# Minibinder interactions with bacterioferritin

The target is bacterial bacterioferritin.

Target sequence: MQGEAKVLQELNRILTRKLTAINQYFLHARMYKNWGFDVLNSTIYKASIEEMKHADVIIERLLFLGGIPNLQDLGKLYIGEDPREMLELDHKVQNADVEAIREAIQHCEQHRDYVTRDQLSTLLDQQEEHLDWLETQLDLINQLGISTYLQTKLHKES

Starting binder sequence: MTEAERFLRVLQAIANKQGNEEAARLLVEIVKDDRDPDTFEYARFLARMLGKSDEFEKELGPFFRR

Folding the sequences together gives this model.
Amino acid sequence: MQGEAKVLQELNRILTRKLTAINQYFLHARMYKNWGFDVLNSTIYKASIEEMKHADVIIERLLFLGGIPNLQDLGKLYIGEDPREMLELDHKVQNADVEAIREAIQHCEQHRDYVTRDQLSTLLDQQEEHLDWLETQLDLINQLGISTYLQTKLHKES
Amino acid sequence: MTEAERFLRVLQAIANKQGNEEAARLLVEIVKDDRDPDTFEYARFLARMLGKSDEFEKELGPFFRR
């Protein structure tokens, strides 16, 4: 099936963002693991896996529509030096990705690609959940201070 | 070379669009040295980004079979 050129373009733009997020979140998760923040490691690694599942959905849709997935188009990685900065950078990436999906949904509707729109809507819901989690963590840091916040992230449970 | 250094070299190959064969071999080495399922899933995804999924899965067939 041949998809609309703008829809294919938007899908590849989102794919690049997903590939970037996958790698940024994985590297942050391994930094948390190295420092002993097991709760943050577990949560952020799981977020990287969810982004991989999102990328798979986009790749499959691109191929169905006769497009070519740009698997080596990797964006800039924003790697923080401490947990507060890492959460802030992840929040910035996730916020931009949510806006990109909203724009792609608008183009899908303009071109009557309702199947792609519905698939992106499912991804959007999952991305908003992670964005909310990130905002909650940053709010907790502001309320508790970084040292107290990080004490709650050392061990999942003995 | 540590696991983190090996992953960074793979990411460099992806970003530079060069050395995909060597990067794919490095991913196989990482998975053989680190049996963590999370490491496996990430390495598998990077192999897709390199265009080397078939080679990666062939070298690690037993790992895919449970």
């Amino acid at each position: 099936m041949q998809g609309e050129a703008k829809v294919l373009q938007e899908l590849n733009r989102i794919l690049t963002r997903k590939l970037t997020a996958i790698n940024q979140y994985f590297l942050h998760a391994r930094m948390y693991k190295n420092w002993g923040f097991d709760v943050l490691n577990s949560t952020i690694y799981k977020a990287s896996i969810e982004e991989m599942k999102h990328a798979d959905v986009i790749i499959e849709r691109l191929l169905f529509l006769g497009g070519i997935p740009n698997l080596q188009d990797l964006g800039k990685l924003y790697i923080g030096e401490d947990p507060r900065e890492m959460l802030e950078l992840d929040h910035k990436v996730q916020n931009a990705d949510v806006e990109a999906i909203r724009e792609a949904i608008q183009h899908c509707e303009q071109h009557r690609d309702y199947v792609t729109r519905d698939q992106l809507s499912t991804l959007l819901d999952q991305q908003e959940e992670h964005l909310d989690w990130l905002e909650t963590q940053l709010d907790l840091i502001n309320q508790l201070g970084i040292s107290t916040y990080l004490q709650t992230k050392l061990h999942k449970e003995s | 070379m540590t696991e983190a250094e090996r992953f960074l070299r793979v990411l460099q190959a992806i970003a530079n669009k060069q050395g995909n064969e060597e990067a794919a071999r490095l991913l196989v080495e990482i998975v053989k040295d680190d049996r963590d399922p999370d490491t496996f899933e990430y390495a598998r995804f990077l192999a897709r980004m390199l265009g080397k999924s078939d080679e990666f899965e062939k070298e690690l067939g037993p790992f895919f079979r449970r």

All structures here are models, and each effect on binding comes from calculation rather than experiment.

## Binder helix 3 opposite target R30 and N23

Round 1 applies D38->Q/T39->N to the starting binder and is predicted to stabilize the complex greatly. Both positions lie in binder helix 3. D38 hydrogen-bonds to target Y45, whereas the longer Q38 bonds to target R30 and N41 while still packing on Y45. N39 turns a marginal contact with R30 into a hydrogen bond, and binder D36 gains a salt bridge to the same arginine. This polar network plausibly outweighs some lost packing by binder L11 and Y42, although neither swap is tested alone. The design becomes the reference, the running best against which rounds are compared.

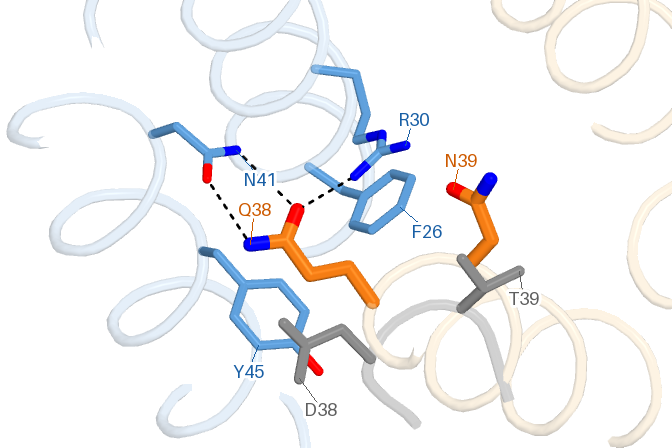
D38->Q/T39->N near target R30, N41 and Y45, with old side chains in gray, new ones in orange and target residues in blue. Throughout, dashed lines are the polar contacts of just the one model drawn; some don't hold up in repeat predictions, and the text doesn't count them.

In round 2, A15->K/Y42->V leaves predicted stability essentially unchanged, and the reference stands. In helix 3, Y42 hydrogen-bonds to target N23 and packs on N23 and F26. Valine cannot form that bond and rests on target F26 and M52 instead. In helix 1, K15 brushes target L74, G75 and K76, where alanine has no lasting contact, and binder I14 gains packing on L74. Gains and losses may cancel.

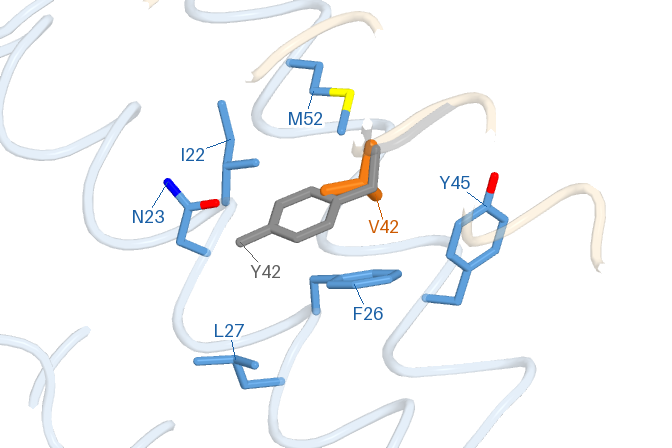
Y42->V beside target N23, F26 and M52.

Round 3, Y42->V/R66->Q, is predicted to destabilize the complex severely and is dropped. V42 again gives up target N23 and picks up M52, while the binder's terminal residue stays clear of the target as either arginine or glutamine. Loss of the tyrosine is the visible cause to suspect, but the contacts do not explain so large a difference from round 2.

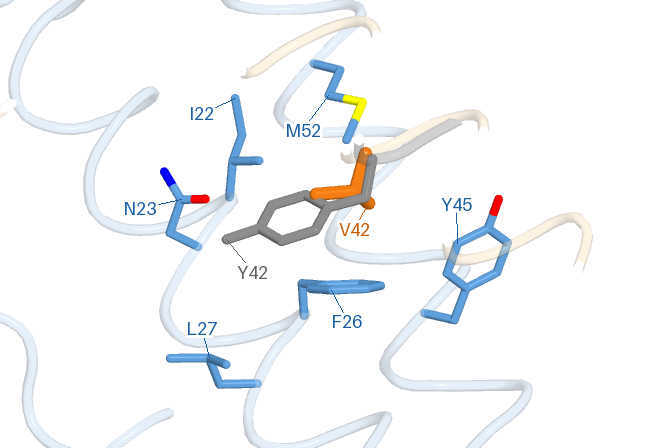
Y42->V among target I22, N23, F26 and M52.

Destabilization is predicted for round 4, E3->V/K17->R/Y42->V, which is not retained. Besides the same exchange at position 42, valine in helix 1 removes the salt bridge from binder E3 to target R30. In the following loop, K17 packs on target Q72, but R17 only grazes Q72 and D73, and binder I14 loses Q72 as well. Any of these losses could contribute.

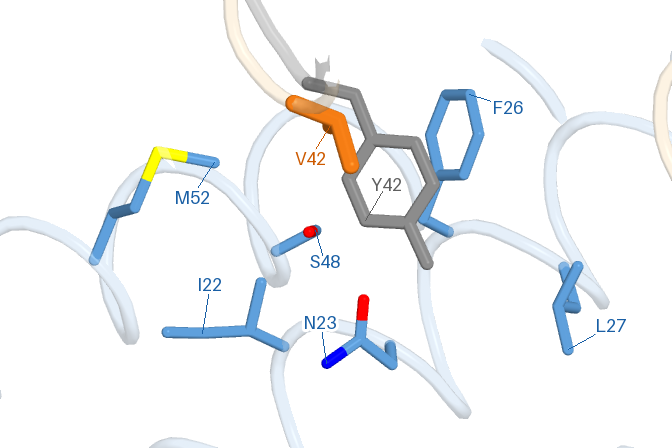
Y42->V with target N23, F26, S48 and M52.

The K17->Q/Q38->N pair of round 5 is predicted to destabilize the complex sharply, so it is set aside. N38 keeps an amide but is a methylene shorter than glutamine, and it bonds to target Y45 instead of R30 and N41. This suggests that reach matters here. Binder Q17 and I14 also lose packing on target Q72, so position 38 may not account for the whole effect.

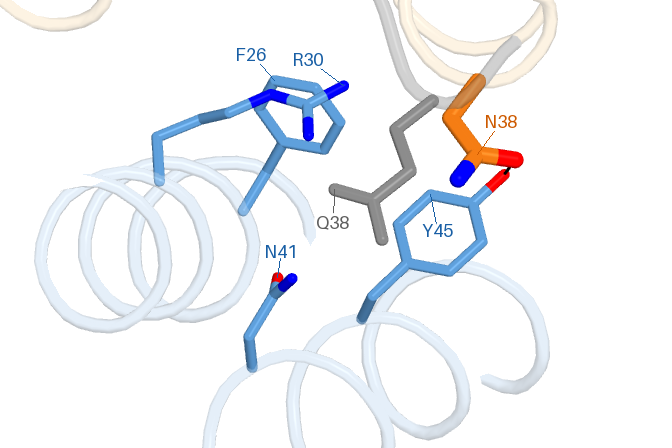
Q38->N near target R30, N41 and Y45.

Round 6 introduces L11->I/Y42->L, with a large predicted destabilization, and the reference is unchanged. In helix 1, I11 keeps leucine's contact with target N23 and adds L27 and L77, while binder L8 loses L27. L42, like valine, packs on target F26 and M52 and abandons N23. The added hydrophobic contacts apparently do not make up for what is lost.

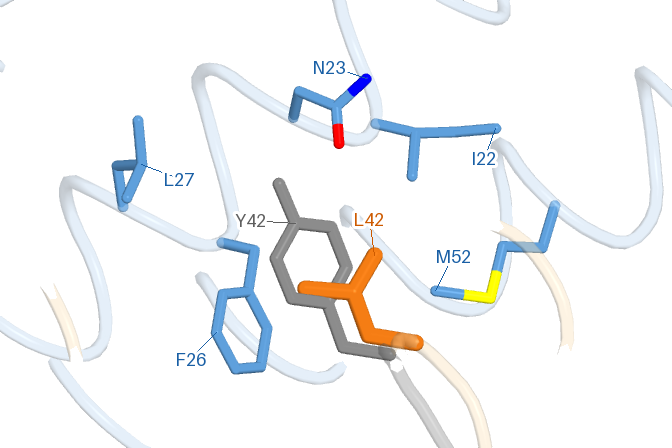
Y42->L facing target N23, F26 and M52.

## Binder helix 1 and the surface around target L27 and R30

Round 7 combines A4->V/E21->Q/K32->R and is predicted to stabilize the complex, making it the new reference. A4 in helix 1 has no persistent target contact, whereas the larger valine lightly touches target L27, R30 and M31. Positions 21 and 32, in helix 2, stay away from the target before and after. Better filling of the interface edge is plausible, but the new contacts are faint, and the helix 2 swaps, which make the binder more positive, could act indirectly.

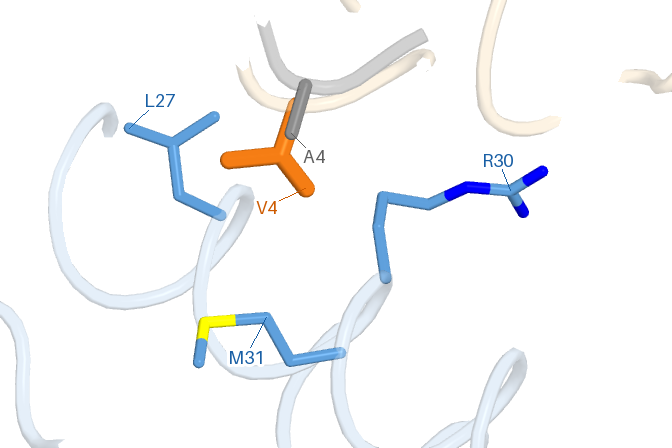
A4->V next to target L27, R30 and M31.

With E3->I/Q38->D, round 8 is predicted to destabilize the complex substantially and is discarded. I3 cannot keep the glutamate's salt bridge to target R30. D38 forms its own salt bridge to R30 and bonds to target Y45, but lacks glutamine's hydrogen bond to N41 and packing on F26. A complementary charge at position 38 thus seems insufficient to offset the combined losses.

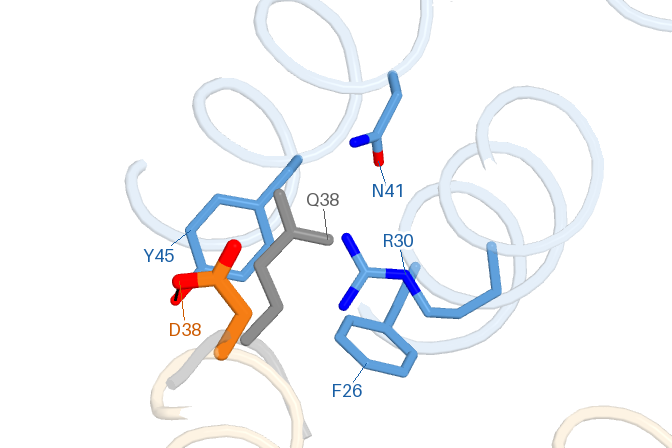
Q38->D with target F26, R30, N41 and Y45.

No appreciable change in stability is predicted for round 9, A15->K/K17->R/K58->R, and the reference stays. K15 adds only glancing contact with target L74 and G75. R17 packs on target Q72 as lysine does, and position 58 in helix 4 remains outside the interface. The nearly unchanged contacts fit the outcome.

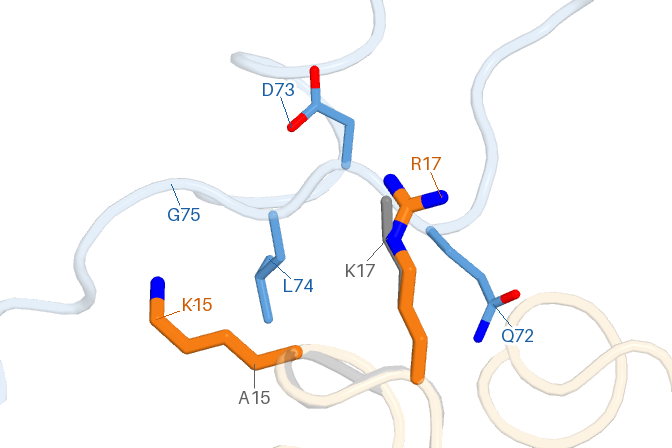
K17->R and A15->K along target Q72, D73, L74 and G75.

Round 10 tests V4->T/F7->Y/Y42->F, is predicted to destabilize the complex strongly, and is not carried forward. T4 loses valine's light contacts, and Y7 in helix 1 keeps target L27 but leaves F26. F42 still packs on target N23 and F26 but lacks the hydroxyl that bonds to N23. The result is consistent with a role for that hydroxyl, although the helix 1 swaps prevent a firm assignment.

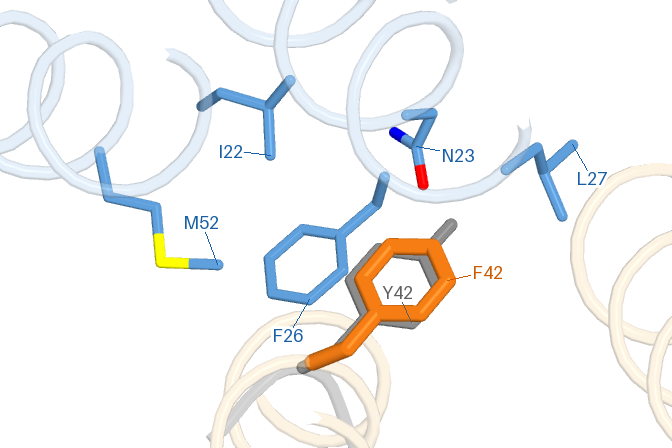
Y42->F against target N23 and F26.

## Binder helix 3 and the preceding loop

A large destabilization is predicted for P37->R/Y42->V in round 11, which leaves the reference in place. Position 37, at the start of helix 3, only skims target Y45 as either residue, though removing proline may loosen the local backbone. V42 once more trades target N23 for M52. Replacing Y42 accompanies a predicted loss in every such round except round 2, which suggests that the tyrosine is useful but not always decisive.

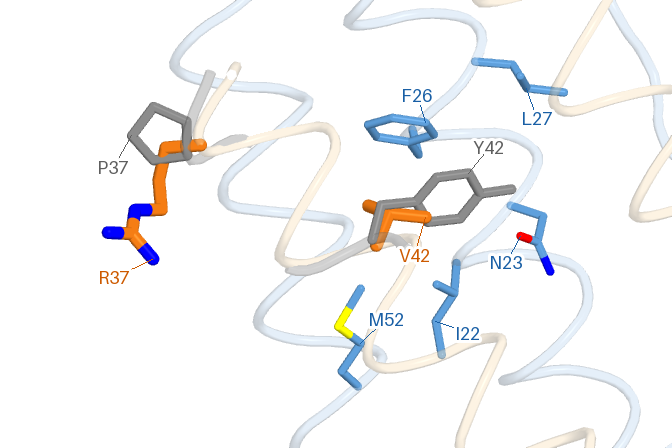
Y42->V and P37->R, with target N23, F26 and M52.

Round 12 makes the swaps D36->Q/Q38->M/F45->Y and is predicted to destabilize the complex markedly, so none is kept. In the loop, Q36 replaces salt bridges to target R30 and K33 with a hydrogen bond and packing on K33. M38 packs on target F26, A29, R30 and Y45 but loses glutamine's hydrogen bonds. Binder Y45 retains phenylalanine's packing on target L19, I22 and M52 and adds bonds to N23 and the L19 backbone. Loss of the bond to target N41 is shared with rounds 5 and 8, making it a candidate cause.

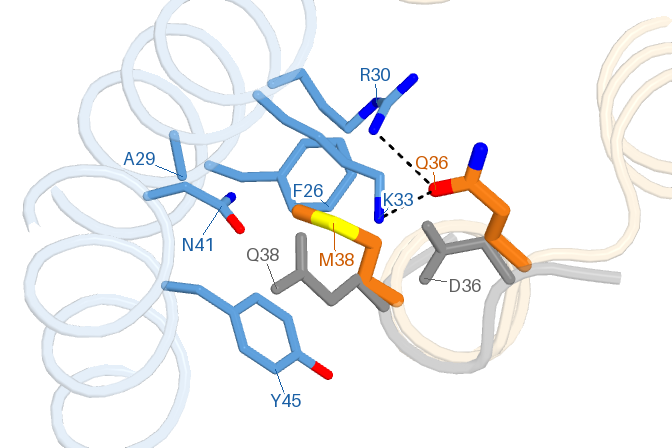
Q38->M and D36->Q near target F26, R30, K33 and N41.

For round 13, E41->D/F45->L/R48->N, the prediction is again strong destabilization, and the reference holds. All these swaps shorten side chains in helix 3. Binder L45 packs on target I49 and M52 but leaves L19 and I22, and N48 loses the arginine's salt bridge to target D56. Binder D41, like glutamate, makes little contact. Binder Y42 also loses packing on target N23. Both hydrophobic and charged interactions therefore probably suffer.

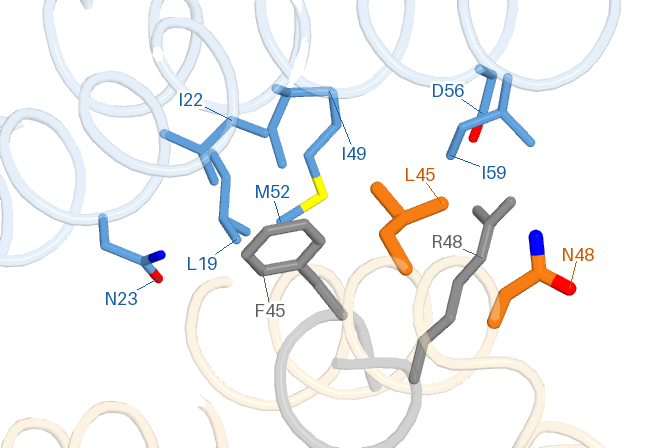
F45->L and R48->N opposite target L19, I22, M52 and D56.

P37->D/F45->S, in round 14, is predicted to destabilize the complex and is also left behind. Binder D37 remains marginal to the interface. The small, polar S45 keeps only target M52 from the phenylalanine's hydrophobic patch. Binder Y42 and M49 gain packing on target M52 and I22, respectively, which may partly compensate, although Y42 loses packing on N23. The loss is milder than in round 13, possibly because binder R48 is still present.

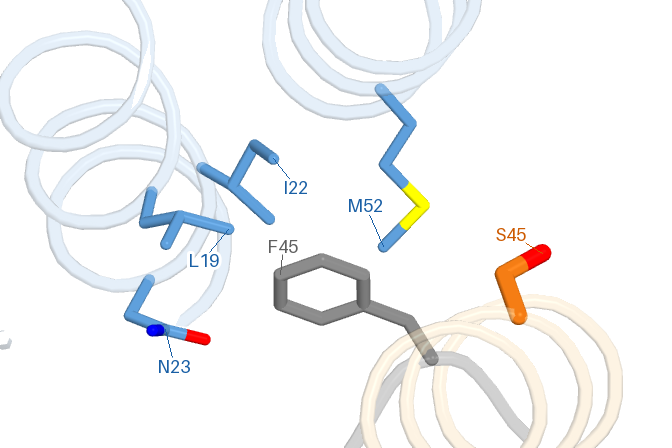
F45->S beside target L19, I22 and M52.

## Binder helix 1 and the target loop around L74

Round 15 brings L8->Q/A15->K/L26->R, which is predicted to stabilize the complex and becomes the reference. In helix 1, Q8 packs on target L27 as leucine does. K15 now hydrogen-bonds to the backbone of target L74, which alanine's side chain cannot do, and position 26 in helix 2 makes no target contact either way. The new bond may explain the gain. However, the same lysine touches this loop only lightly in rounds 2 and 9, so its value probably depends on the accompanying swaps.

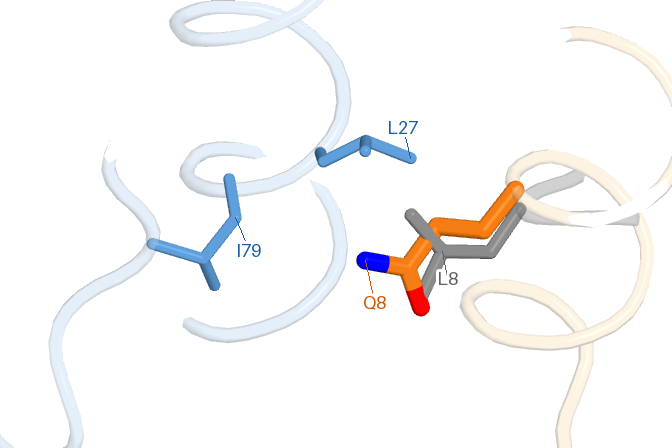
L8->Q near target L27 and I79.

In round 16, L11->F/D36->G/L46->Q is predicted to stabilize the complex, and the swaps are carried forward. The larger F11 keeps target N23 and extends to the hydrophobic L74 and L77. In helix 3, Q46 converts leucine's slight contact with N23 into a hydrogen bond. Binder V4 and K15 also gain packing on target M31 and L74, respectively. G36 gives up the salt bridges to target R30 and K33, so these appear dispensable in this setting.

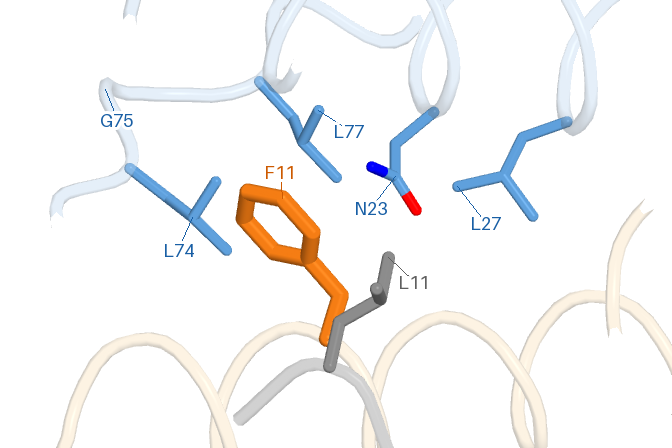
L11->F among target N23, L74 and L77.

## The interface as a whole

The round 16 design is the best overall and carries the swaps of rounds 1, 7, 15 and 16. Its modelled interface has high confidence, and the complex is predicted to be far more stable than the starting one.

Final binder sequence: MTEVERFQRVFQAIKNKQGNQEAARRLVEIVRDDRGPQNFEYARFQARMLGKSDEFEKELGPFFRR

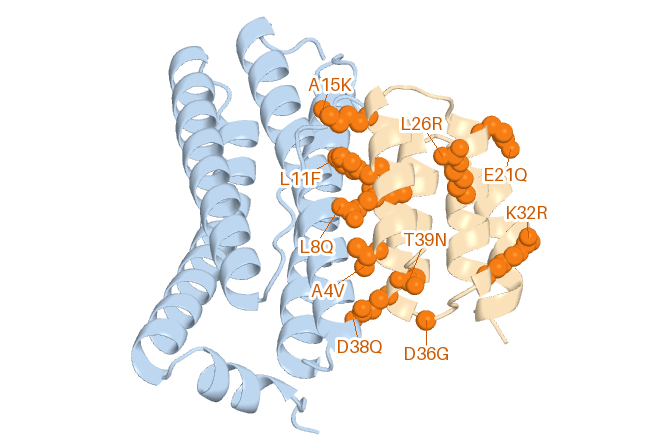
The final complex, with the target in pale blue, the binder in pale orange and side chains that differ from the start as orange spheres.

Because every round combines swaps, the preferences at individual positions are inferences. Around target R30, the predictions favor acidic and amide side chains: binder E3 and D34 form salt bridges, Q38 and N39 form hydrogen bonds, and Q38 also reaches target N41. Binder R48 supplies the positive partner for target D56.

In the center, they favor aromatic packing with polar partners for target N23. Binder Y42 provides both, Q46 adds a hydrogen bond, and F45 covers target L19, I22 and M52, with binder M49 alongside. Along helix 1, they favor hydrophobic residues at binder positions 4, 7, 11 and 14, spanning target M31, F26, L77 and L74, and a lysine at 15 able to reach the L74 backbone.

The predictions argue against shortening Q38 or making it nonpolar, replacing E3 with a hydrophobic residue, removing the ring or hydroxyl of Y42, and shrinking F45 or R48 in the binder. Extra hydrophobic contact is generally not favored when it costs the hydrogen bonds to target N23 or N41.